User: What chemical problem does this site on the STAS domain-containing protein from Mycobacterium pose for a 71-residue minibinder?

Target: MRRHGVLSSAAGLGPFAHLGWGYCGQEEFRVRAGEYISDGLAADQCIEYVADRDGQSLRAELAEIGFDDAVKSGRIHVTPAEDFFAFTSDGLVDPRATIAKRLGATEHAVSTGYSGLRAAVDDTPVARTPEQREALACYEQLLDREMLTAPFSALCAYDTTVLRDAAGELICLHPFVGGGAVGFRLFAEQDAGFALAGEIDVTDSDTFVTAIGRVLAVQGRDALVVDASGLDFTTHHQLLALDRHARAVDRQVVLRTGQPVIARLAQLLELTNVRVEE

Starting binder: LREFLRKQERVIEAVAPGVTPEVLIAIRQIAEGRAKRAARLPDSDKENYNRLFRQFATQVRDLIADVNAAQ

Advisor: The site mixes acidic groups, histidines and hydrophobic side chains, so a binder must cover greasy surface while giving polar groups partners. The starting binder's second helix faces target E199, D201, F233, V261 and R264, while its third runs along H236, H237 and a group of leucines. All structures and binding effects here come from computation and are not experimental findings.

User: What does R34M+D62N+D66Q do to the binder?

Advisor: Computed binding goes down sharply. Originally, R34 in helix 2 rests against target F233, while D62 and D66 in helix 3 hydrogen-bond to target H237 and H236. The variant has no reliable placement, so its contacts cannot be read. The histidines may prefer acidic partners to amides, but no substitution is isolated.

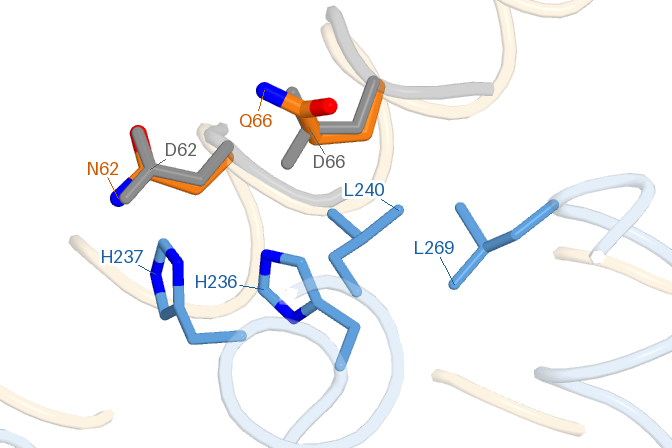
Binder D66Q and D62N with target H236, H237, L240 and L269, showing old side chains in gray, new ones in orange and target residues in blue. Each close-up shows one of several predicted models, with close polar atoms joined by dashes; the text counts only contacts that most of the models share.

User: And I25L+R37G in helix 2 with A70V in helix 3?

Advisor: This variant comes out far behind in the prediction. The binder sits differently, and I25's contact with target R264, A70's with L269 and R37's salt bridges to E199 and D201 all disappear. Glycine removes the charge and can destabilize a helix, making it a plausible contributor.

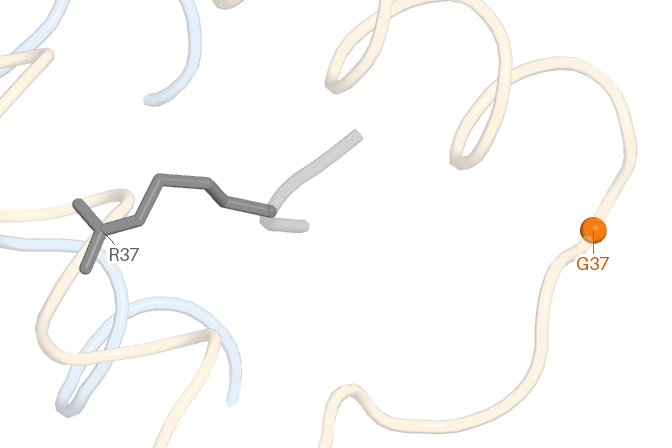
Binder R37G, with the old binder overlaid on the new pose and no target residue near enough to draw.

User: What about G33Q in helix 2 with Q59D in helix 3?

Advisor: Predicted binding is stronger, and this becomes the baseline. Where glycine made no lasting contact, Q33 lies against target F233 and hydrogen-bonds to Q259. Position 59 gives up firm contact with target T235, only skimming it and the histidines. The new glutamine contacts offer the clearer explanation, though the substitutions come together.

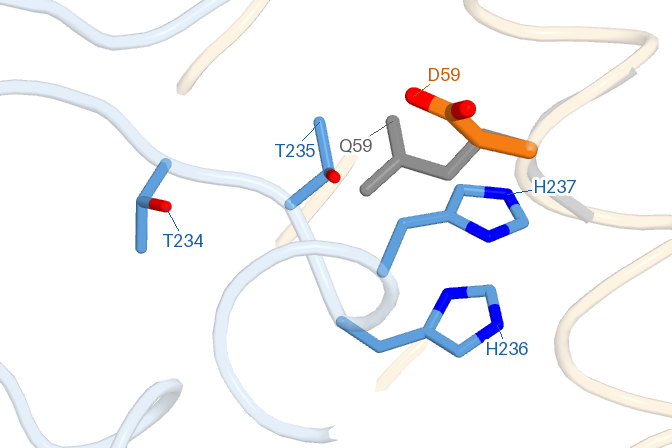
Binder Q59D with target T234, T235, H236 and H237.

User: How does E22Y+R51M, one in each of those helices, fare?

Advisor: Computed binding goes down. Y22 settles against target R264, which glutamate only brushed, and M51 loses arginine's faint contact with D201. Helix 2 gains contacts with target V261, L265 and F233, but binder I25 and A26 leave R264, and V23 leaves L268. The exchange seems unfavorable.

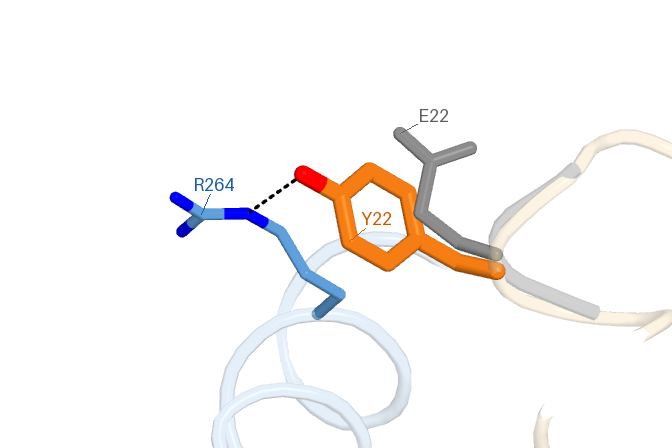
Binder E22Y with target R264, the old binder overlaid on the new pose.

User: What follows from F53I+Q55R in helix 3?

Advisor: Predicted binding is about the same, so the baseline stays. Position 53 remains off the interface. Glutamine 55 only grazed target V202, whereas arginine leans on it and forms a salt bridge with D201. Binder D59 also gains a hydrogen bond to target H237. These additions bring no evident net benefit.

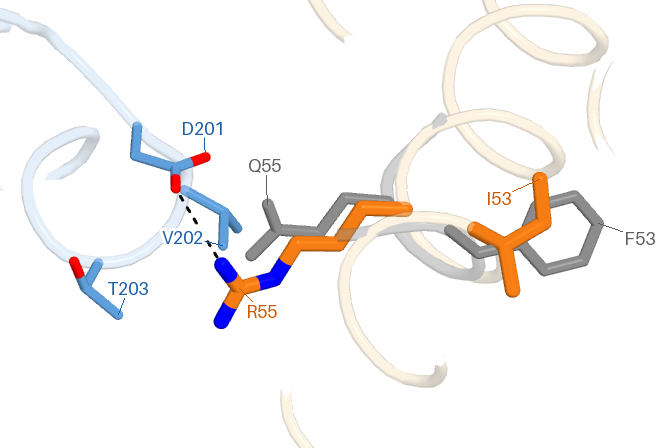
Binder Q55R and F53I with target D201, V202 and T203.

User: And Q29Y+R37F+Q55I?

Advisor: Predicted binding is much weaker. F37 still touches target E199, D201 and F233, but cannot form salt bridges. Y29 stays against target V261 and switches its hydrogen bond from R264 to Q259, which binder Q33 loses. I55 merely grazes V202. A nonpolar ring beside the acids is probably costly, even though binder R34 now pairs with D201.

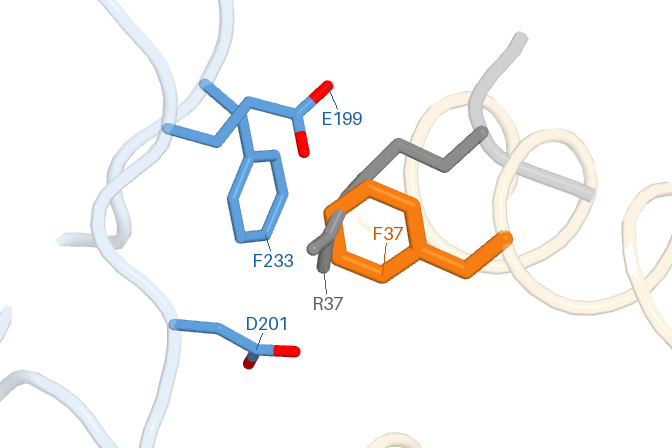
Binder R37F with target E199, D201 and F233.

User: What does R34D+L63F+D66H do?

Advisor: It comes out level in the prediction and is not kept. D34 retains the contact with target F233. In helix 3, F63 extends leucine's reach from target H236 and L265 to L268 and L269, while H66 trades the H236 hydrogen bond for contact with L269. Binder V67 and A70 lose their leucine contacts, so gains and losses may cancel.

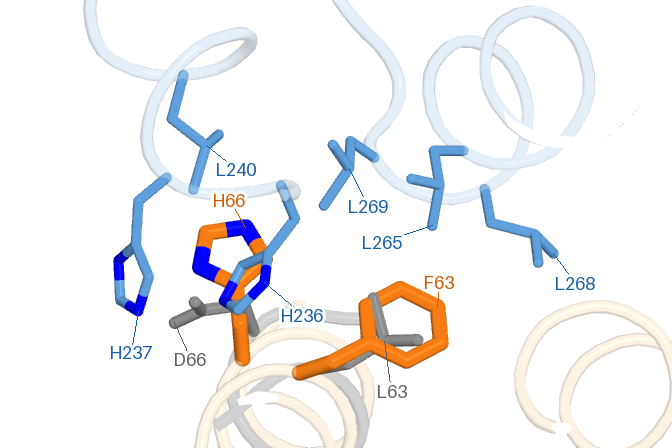
Binder L63F and D66H with target H236, H237, L240, L265, L268 and L269.

User: How about Q29S+D59N?

Advisor: The variant falls behind in the prediction. The shorter S29 keeps target V261 but loses the hydrogen bond to R264. N59 gains one to target H236, yet lacks aspartate's negative charge. Either loss could matter.

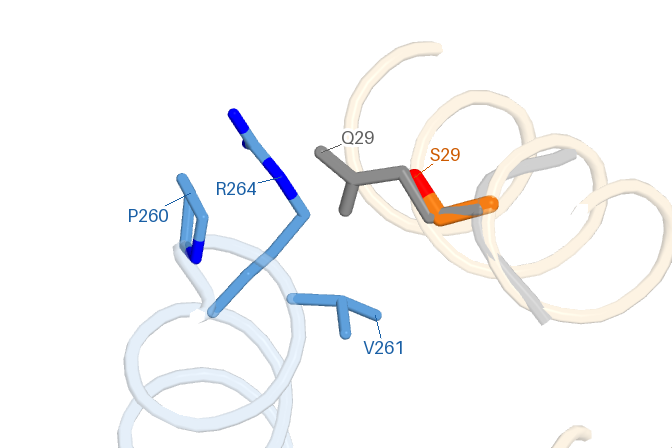
Binder Q29S with target P260, V261 and R264.

User: And R40Y in helix 2 with D62P+V67I in helix 3?

Advisor: Computed binding drops. Y40 loses the salt bridge to target E199, and P62 loses the hydrogen bond to H237, with proline probably straining the helix too. I67 reaches target L269 as well as L268, but the added contact apparently does not compensate.

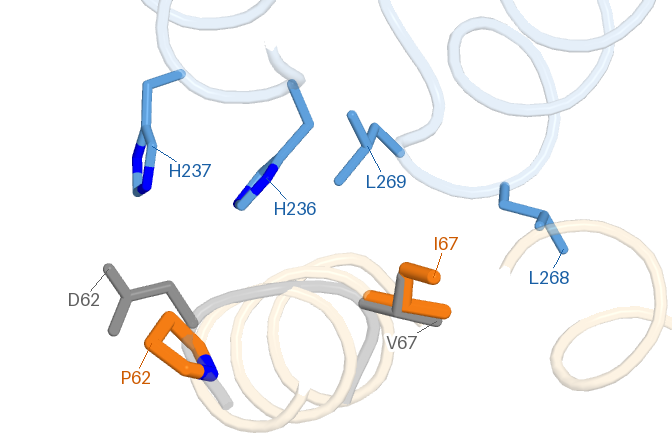
Binder V67I and D62P with target H236, H237, L268 and L269.

User: What happens with R34Y+Q55R+D59E?

Advisor: Computed binding goes up, and all three substitutions enter the baseline. Y34 keeps the contact with target F233, and R55 again engages D201 and V202. Longer than the loosely placed aspartate, E59 rests on target T235 and hydrogen-bonds to H236, including its backbone. Since Q55R brought no gain alongside F53I, glutamate's reach or tyrosine's ring may matter more.

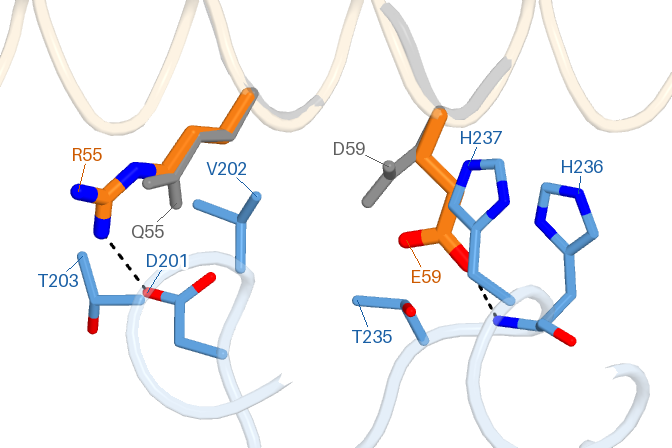
Binder D59E and Q55R with target D201, V202, T203, T235, H236 and H237.

User: What about E59M+D66S, with Q71A at the binder's tail?

Advisor: Predicted binding weakens greatly. M59 touches target T235 and the histidines without hydrogen bonding. S66 still bonds to H236 but no longer reaches L240. A71 loses faint contacts with target L268 and E270, and binder V67 leaves L268. Removing acids beside the histidines is a plausible cause.

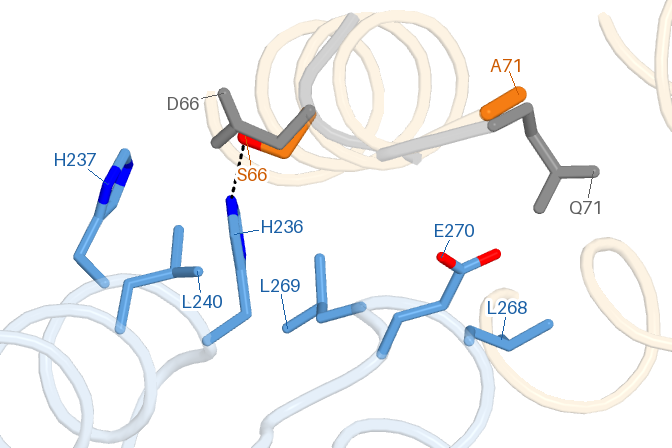
Binder D66S and Q71A with target H236, H237, L240, L268, L269 and E270.

User: And Y34F+E59Y+D62E?

Advisor: This comes out behind in the prediction. F34 still meets target F233, Y59 preserves hydrogen bonding to H236, and E62 bonds to H237 as aspartate did. Binder R55 sits less snugly against D201, but the contacts otherwise explain little.

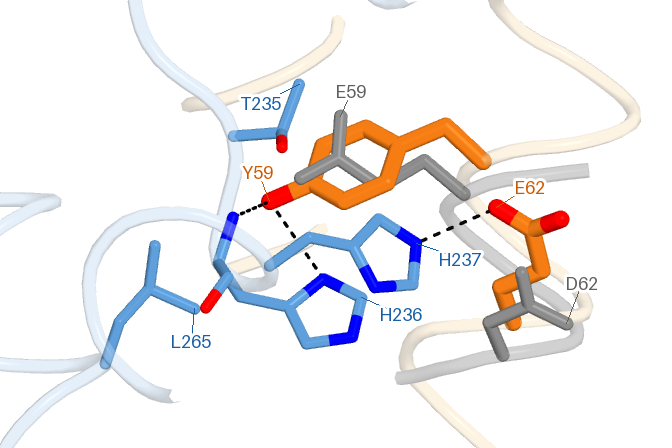
Binder E59Y and D62E with target T235, H236, H237 and L265.

User: How does Q29G+R55Q compare?

Advisor: Computed binding holds steady, and the baseline remains. G29 loses the hydrogen bond to target R264 and scarcely meets V261. Q55 keeps V202 but gives up the D201 salt bridge, while binder I30 gains contact with L265. Neither lost bond looks essential, which hints that D59N was the costly part of Q29S+D59N.

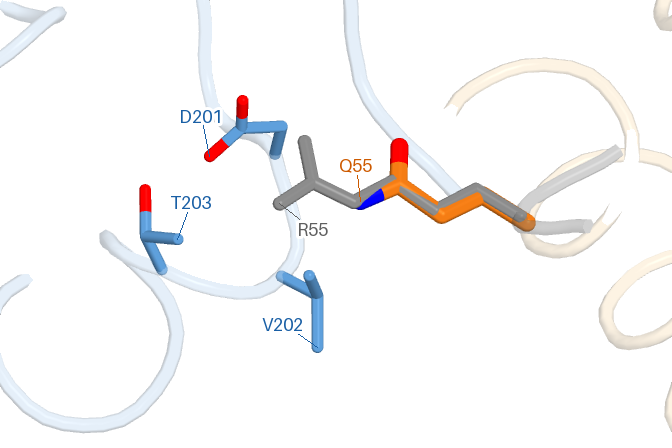
Binder R55Q with target D201, V202 and T203.

User: And R55K+Q71S?

Advisor: Predicted binding is essentially unchanged, so neither is carried forward. Lysine, also long and positive, reproduces arginine's contacts with target D201 and V202. S71 brushes only E270, where glutamine also brushed L268. Both positions appear tolerant.

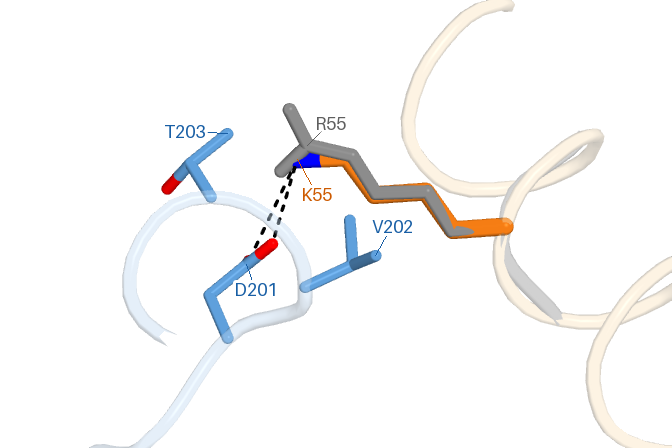
Binder R55K with target D201, V202 and T203.

User: What does E22G+R40L+E59R do?

Advisor: Computed binding falls steeply. G22 stays marginal near target R264 and L268, and L40 loses the E199 salt bridge. R59 keeps T235 but exchanges hydrogen bonding with H236 for a bond to the T234 backbone. Binder R37 and R55 also loosen against D201. The poorer charge match probably contributes.

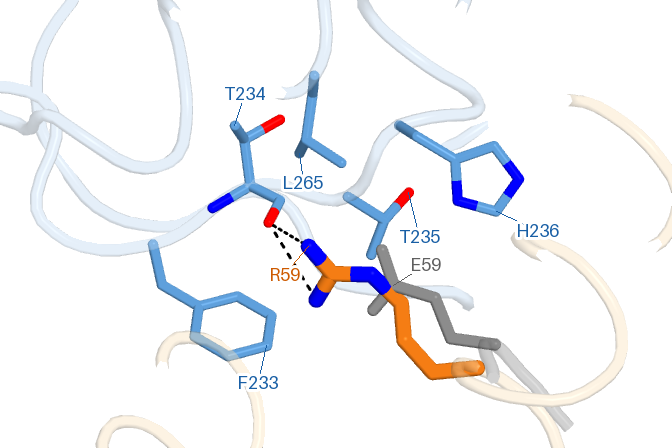
Binder E59R with target F233, T234, T235, H236 and L265.

User: How about D62I+A70P?

Advisor: It lands far behind in the prediction. I62 touches both target histidines but cannot hydrogen-bond to H237. P70 loses alanine's contacts with target L269 and E270, and binder D66 leaves L240. Both the missing carboxylate and a distorted helix end could be responsible.

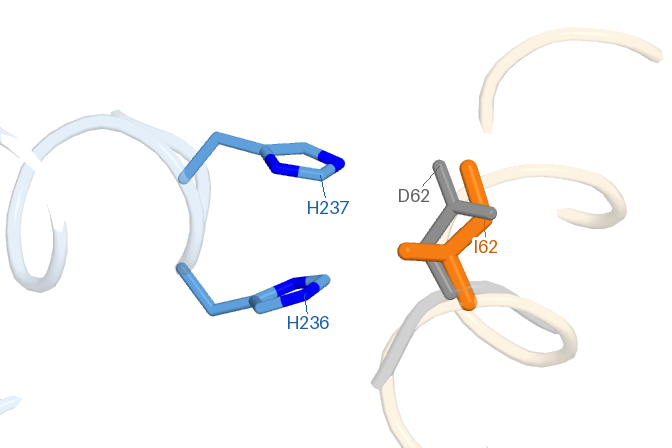
Binder D62I with target H236 and H237.

User: Which design is best overall, and what does this target want?

Advisor: The best carries G33Q+R34Y+Q55R+Q59E relative to the start. Its predicted binding is much stronger, and its interface is modelled with confidence.

Final binder: LREFLRKQERVIEAVAPGVTPEVLIAIRQIAEQYAKRAARLPDSDKENYNRLFRRFATEVRDLIADVNAAQ

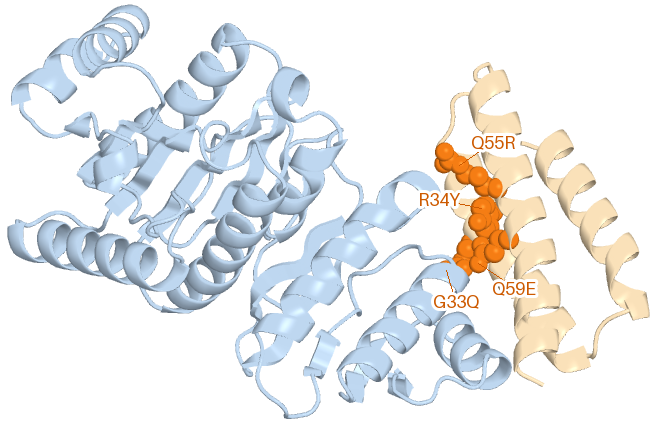
The final complex, with the target pale blue, the binder pale orange and side chains that differ from the start as orange spheres.

The predictions favor positive binder residues R37 and R40 facing target E199 and D201, and acidic E59 and D62 facing H236 and H237. Binder D66 also bonds to H236, though histidine is tolerated there alongside R34D+L63F. Glutamine at 33 suits target F233 and Q259, with Y34 also covering F233. Nonpolar side chains at 23, 63 and 67 cover the target's leucines, with a small alanine at 70. Positions 29, 55 and 71 appear more flexible.

The predictions argue against losing the charge at 37 or 40, removing the acid at 59, replacing D62, or putting proline into helix 3. Every variant changes several residues, so these preferences remain inferences, but extra hydrophobic contact does not appear to make up for lost charge pairing.